A binder for this site faced a mixed chemical problem: it had to cover exposed valine, isoleucine, leucine and methionine side chains while accommodating a cluster of arginines, whose charged tips need water or polar partners. The target was an HTH cro/C1-type domain-containing protein from Actinomycetes, and the binder was a helical miniprotein of 68 residues. All structures and effects on binding were computed, not measured.

Target sequence: MTEKNERTFAELLDYLFREVHPKGRGPYTYSEVSQGIRDTSGVTISASAIQQLRTGTNTNPKMQTIRALAGFFGVNPGYFFDEAEAERQRAEIQLVAAMRDQDVRRVALRANGLSTSSLHMLNTVIDQARRLEGMPEEPDESALLDDE

Starting binder: MAKKKLEKIKTKEDAKKYSIEELDDVLTYLEKIGPSRPGGLSKEEREKMRFILSVLFKDNPLAVKYFL

Backbone model:
């Protein structure tokens, strides 16, 4: 195997807690997740069991628990098993999270259906606005392809 | 008015009849009234919100977690 950082289940779950929650509040509590799973699927997973999984105290979750957690956070269970799927899901999470802001959301939704050339012009305007506000430039796409 | 449009949305197909901007206005209305009430949105209002999110985000399941 090549030398590659593999994320543990705890690290993968911690990411979901930190990143997937409504605007205007912090991460879901363990009790909220436990209740949400019971309400939607009838599966009983205690708040303390969820905490043990998130902290790494329990490293051996049952498949039913994995499916329930994935379902609660709106990701495919493959998120926990396949790094390519996890990367795709994290990118999607970041995109949807940015759309919590109504102003950002409105721009994104109105861009839907524009031609490729129109989207390119829009990105140019966005780049200029970001420069005027002193924000960092977006990473080079070649750098993203080689991101390690 | 966002409230009147919300009352007319009873299915996903009803939501599809509105523009993206109109649906976003209704979504924003729902985001405002939920926190202003004890108990949040009603069961019916949450279901309508789910239809609206389904249309706006093309059935992306993450949308539910960011709004509901």

In the starting model, the binder's third helix lay against target residues Q102, R105, R106 and L109, while its fifth helix met a patch around V20, I93 and V96. Below, such names always denote target residues, and binder residues are given by position. Each mutant was compared with its parent, the best design up to that point.

## Mutant 1: position 28

The first substitution was T to I at position 28, in the third helix, where threonine hydrogen-bonded to Q102 and R105 and packed against Q102. The modelled interaction got stronger, and the mutant became the parent. Isoleucine kept only the packing, suggesting that nonpolar contact was worth more here than the hydrogen bonds.

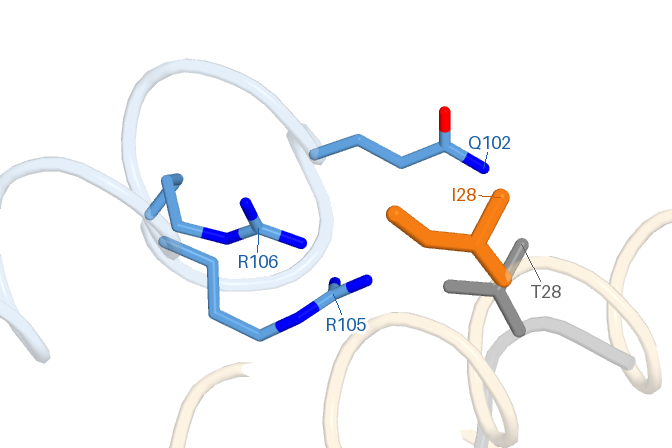
T to I at position 28 near Q102, R105 and R106, with the old side chain gray, the new one orange and target residues blue. Each close-up shows one of several predicted models, with close polar atoms joined by dashes; a bond that most other predictions lack is treated as absent in the text.

## Mutant 2: position 66

Y to S at position 66, in the fifth helix, removed a ring that lay against E19, V20, V96, A97 and R100 and a hydrogen bond to the E19 backbone. This was predicted to be beneficial and was carried forward. Serine only grazed the site, so its contacts did not explain the gain; tyrosine may have fitted at some cost.

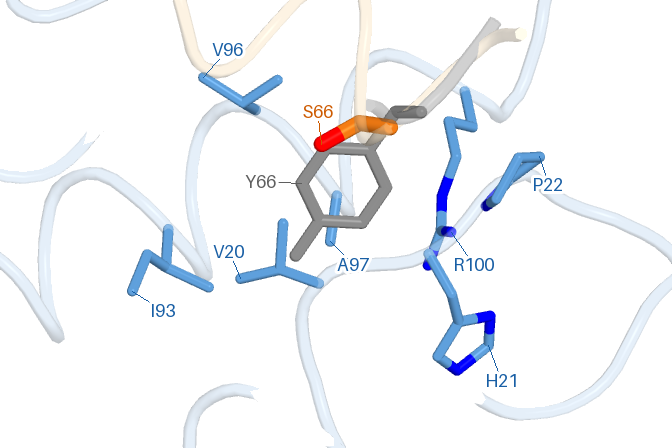
Y to S at position 66, beside V20, V96 and R100.

## Mutant 3: position 24

Aspartate in the third helix formed salt bridges with R105 and R106 and touched L109. Its substitution, D to F at position 24, was predicted to be highly damaging. The mutant could not be placed reliably on the target, perhaps because a bulky ring offered the arginines no polar partner.

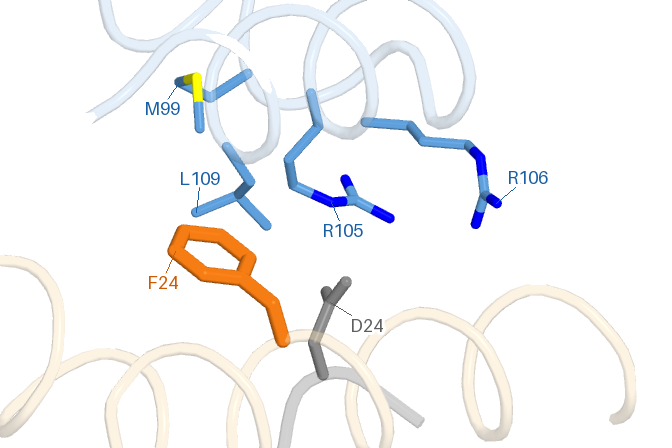
D to F at position 24, with R105, R106 and L109.

## Mutant 4: positions 25 and 57

D to E at position 25 lengthened a salt-bridge partner of R106, and F to Y at position 57 added a hydroxyl to a fourth-helix ring resting on M99. The modelled interaction got much weaker. Tyrosine packed against V96 and M99 and hydrogen-bonded to the M99 backbone, but glutamate found no lasting partner, and positions 21 and 24 lost salt bridges to R110 and R106. Disrupted charge pairing was a plausible cause, though neither substitution was isolated.

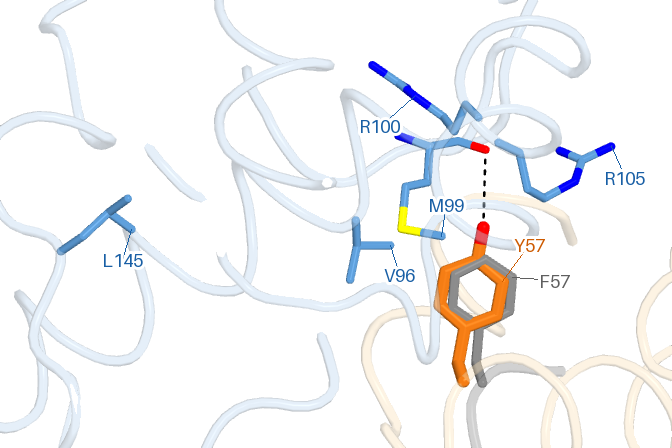
F to Y at position 57, near V96 and M99.

## Mutant 5: position 11

T to S at position 11 altered a loop residue with no persistent target contact. It was predicted to be neutral, and the parent was retained. Serine likewise stayed clear of the interface.

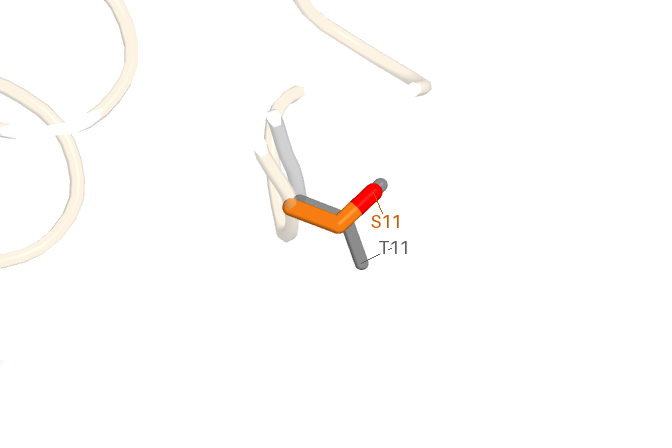
T to S at position 11, with no target residue near enough to draw.

## Mutant 6: position 57

F to R at position 57 replaced the ring on M99 with a flexible cation. This was predicted to be severely deleterious, and no dependable binding arrangement emerged. Arginine probably suited neither the nonpolar methionine nor the positive charges nearby.

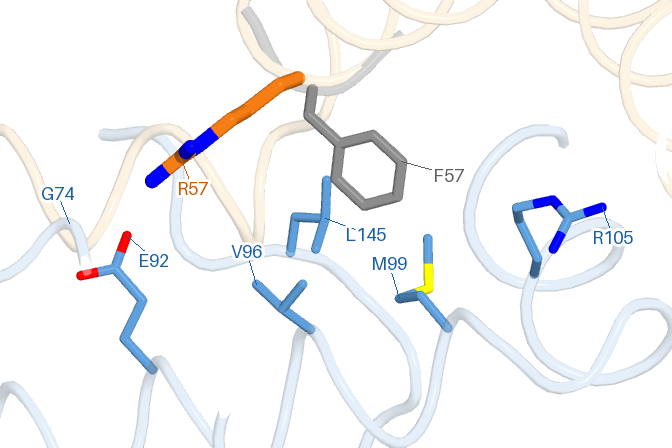
F to R at position 57, overlaid on the earlier design's pose near V96, M99 and R105.

## Mutant 7: positions 62 and 67

Two fifth-helix substitutions were combined: L to F at position 62, which touched V20, G74, E92 and I93, and F to L at position 67, which touched R100. The pair was predicted to be harmful. The new phenylalanine left V20 and reached V75 and V96, while the new leucine added V96 and M99. Lysine at position 65 gained V20 but lost F73 and a backbone hydrogen bond to Y28, so the reshaped helix surface may have fitted less well overall.

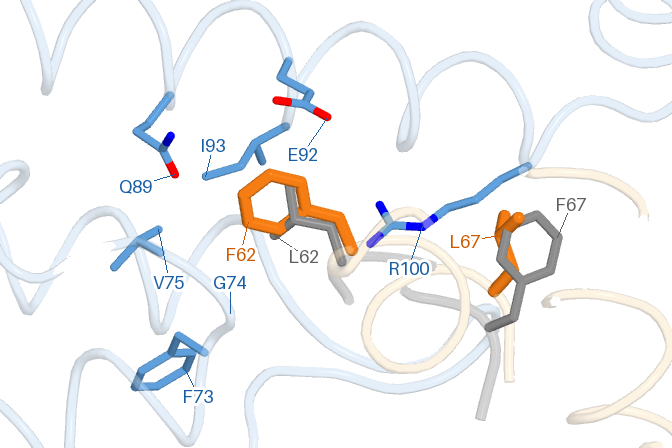
L to F at position 62 and F to L at position 67, with G74, V75, E92, I93 and R100.

## Mutant 8: position 66

S to F at position 66 put a ring where serine had only brushed the target. It was predicted to be tolerated, without advantage, and serine stayed. Phenylalanine packed against E19, V20, I93, V96, A97 and R100, and its backbone hydrogen-bonded to that of K23. Since it matched serine whereas tyrosine had fallen short, the tyrosine hydroxyl may have been the earlier liability.

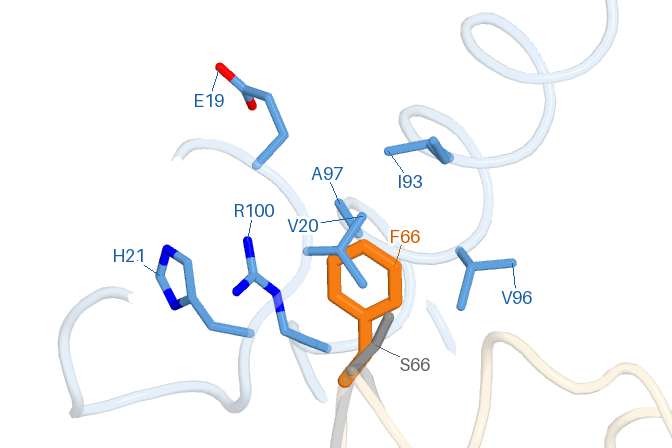
S to F at position 66, among V20, I93, V96, A97 and R100.

## Mutant 9: positions 24 and 66

D to N at position 24 removed the charge paired with R105 and R106, while S to L at position 66 enlarged the lightly touching serine. Together they were predicted to be advantageous, and both entered the parent. Asparagine hydrogen-bonded to R105 and still touched L109. Leucine packed against V20, V96, A97 and R100, with backbone hydrogen bonds to K23 and R100. Both plausibly suited their surroundings, but the credit could not be divided.

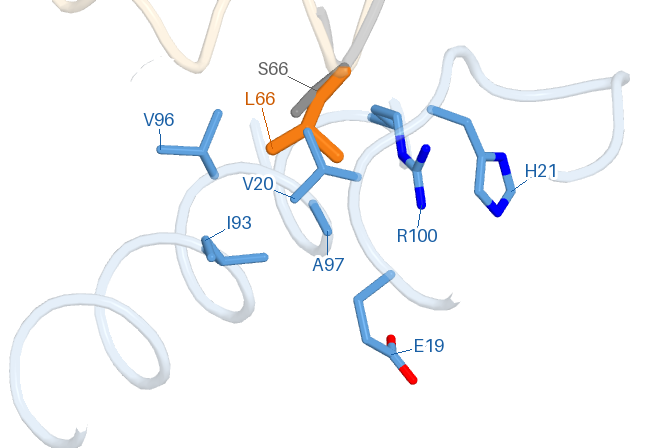
S to L at position 66, beside V20, V96, A97 and R100.

## Mutant 10: positions 60 and 66

N to R at position 60 changed a loop residue hydrogen-bonded to E92, and L to Q at position 66 made the contact with V20, V96, A97 and R100 polar. The modelled interaction got weaker. Arginine formed a salt bridge with E92; glutamine hydrogen-bonded to the I93 backbone but gave up packing on A97 and R100. The new polar contacts may not have repaid the cost of shedding water, and either substitution could have been responsible.

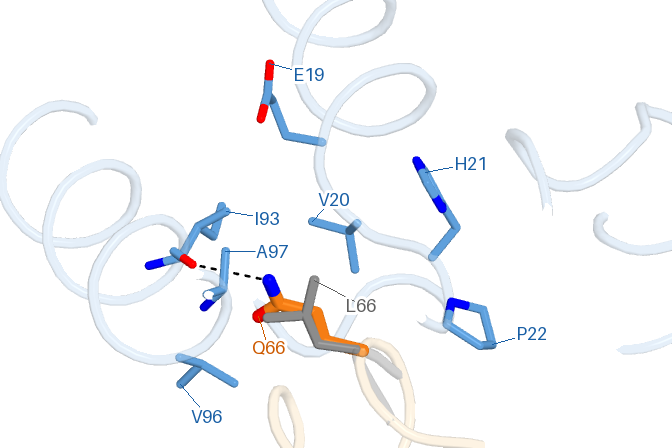
L to Q at position 66, near V20, I93 and V96.

## Mutant 11: positions 27 and 60

L to F at position 27 enlarged a third-helix residue lying against R105, and N to Y at position 60 replaced the hydrogen-bond partner of E92. The combination was predicted to be very harmful. Each ring packed against the same target residue as its predecessor, but the E92 hydrogen bond disappeared and proline at position 61 left G74. The loop may have been displaced, although position 27 could also have contributed.

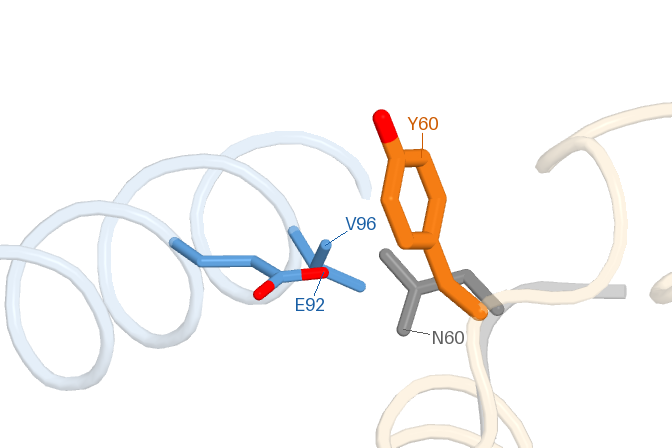
N to Y at position 60, with E92 and V96.

## Mutant 12: position 21

In the parent, a third-helix glutamate formed a salt bridge with R110. Its removal, E to A at position 21, was predicted to be harmless but was not adopted. Alanine made no sustained contact, implying that this bridge contributed little.

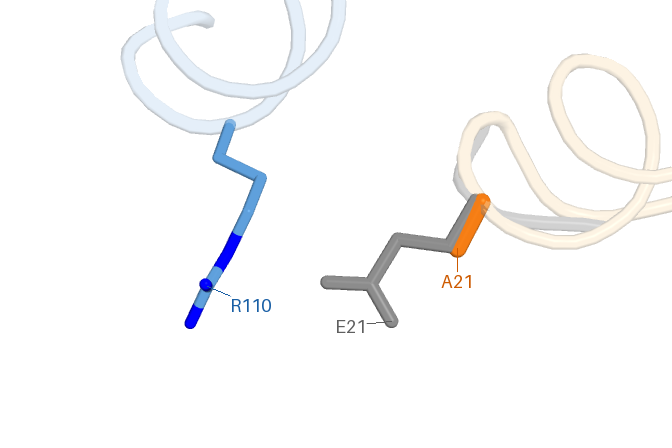
E to A at position 21, opposite R110.

## Mutant 13: position 24

N to S at position 24 shortened the side chain that hydrogen-bonded to R105 and packed against L109. This was predicted to be deleterious. Serine scarcely reached either residue, suggesting that length mattered here as well as polarity.

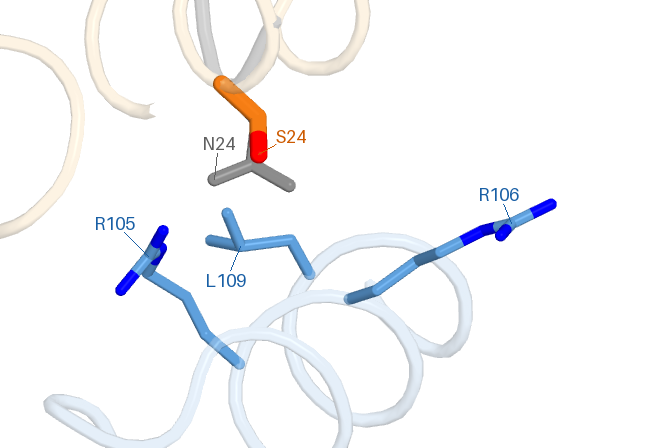
N to S at position 24, near R105, R106 and L109.

## Mutant 14: position 66

L to K at position 66 introduced a charge where leucine met V20, V96, A97 and R100. The modelled interaction became far weaker. Lysine kept that packing and hydrogen-bonded to the E19 backbone, but its positive charge lay close to R100. Repulsion and partial burial of the charge were the likely penalties.

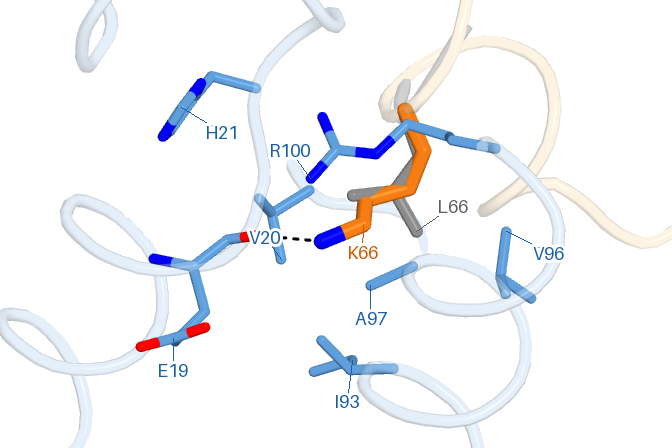
L to K at position 66, among E19, V20, V96 and R100.

## Mutant 15: positions 24 and 63

N to L at position 24 removed the amide bonded to R105, and A to W at position 63 enlarged a fifth-helix residue that just grazed V96. The pair was predicted to be extremely damaging, leaving the complex without a well-defined arrangement. Loss of the polar contact, crowding by tryptophan, or both could have accounted for it.

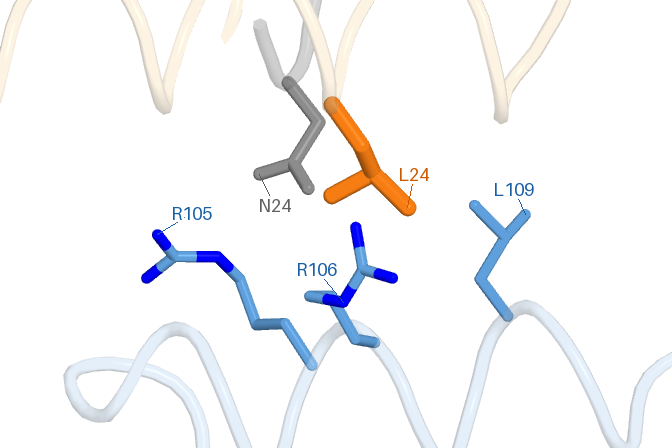
N to L at position 24, with R105, R106 and L109.

## Mutant 16: position 21

E to Q at position 21 neutralized the partner of R110. The effect was predicted to be neutral, and glutamate remained. Glutamine made only glancing contact, agreeing with the alanine mutant that this salt bridge was dispensable.

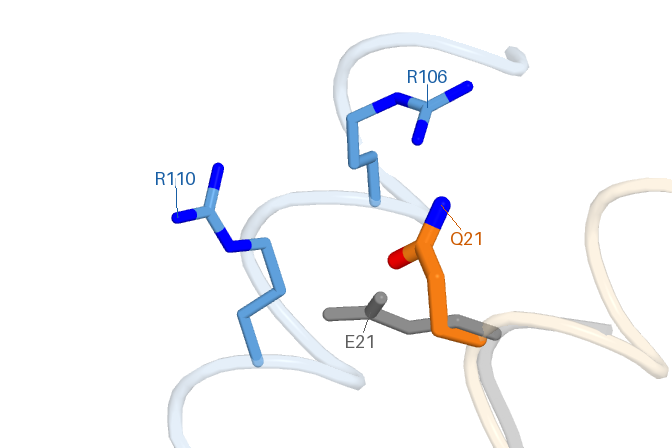
E to Q at position 21, near R106 and R110.

## Mutant 17: position 27

L to A at position 27 trimmed the side chain packed against R105. It was predicted to be tolerated, and the parent stood. Alanine hardly touched the arginine, so the leucine's packing apparently added little.

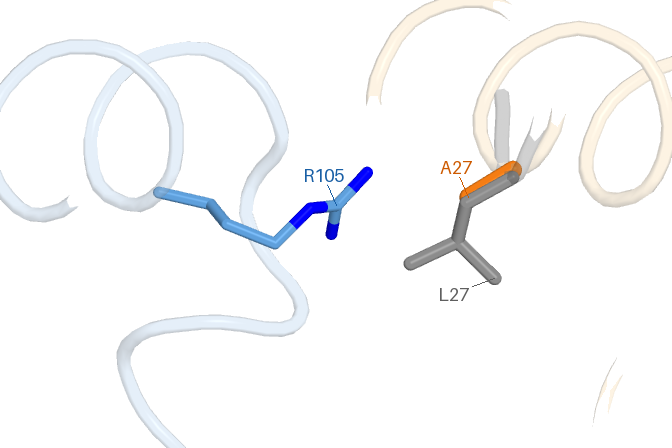
L to A at position 27, beside R105.

## The design and its site

Mutant 9 was the best design overall, differing from the start by D to N at position 24, T to I at position 28 and Y to L at position 66. Its modelled interaction was far stronger, and its interface was predicted with confidence.

Final binder: MAKKKLEKIKTKEDAKKYSIEELNDVLIYLEKIGPSRPGGLSKEEREKMRFILSVLFKDNPLAVKLFL

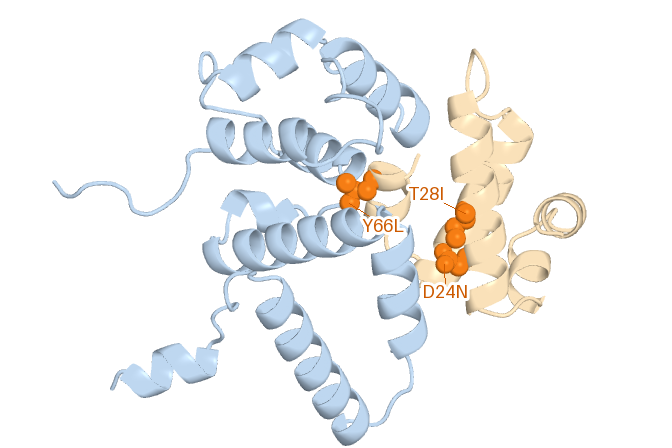
The final complex, with the target pale blue, the binder pale orange and side chains that differ from the start shown as orange spheres.

Along the arginine-rich helix, the predictions favored isoleucine at position 28 against Q102 and, at position 24, a polar side chain long enough to reach R105. Aspartate at position 25 supplied a salt bridge to R106, though its value was never isolated. Positions 21 and 27 could be trimmed without predicted loss.

Across the nonpolar patch, they favored phenylalanine at position 57 on V96 and M99 and an uncharged residue at position 66, where leucine served in the best design. That design also kept asparagine at position 60 facing E92, leucine at position 62 on I93, lysine at position 65 against V20 and F72, and phenylalanine at position 67 against R100 and R105.

The predictions most clearly disfavored positive charge at positions 57 and 66 and an aromatic ring at position 24. Bulky rings at positions 27, 60, 62 and 63 were suspect, but only on evidence from double mutants.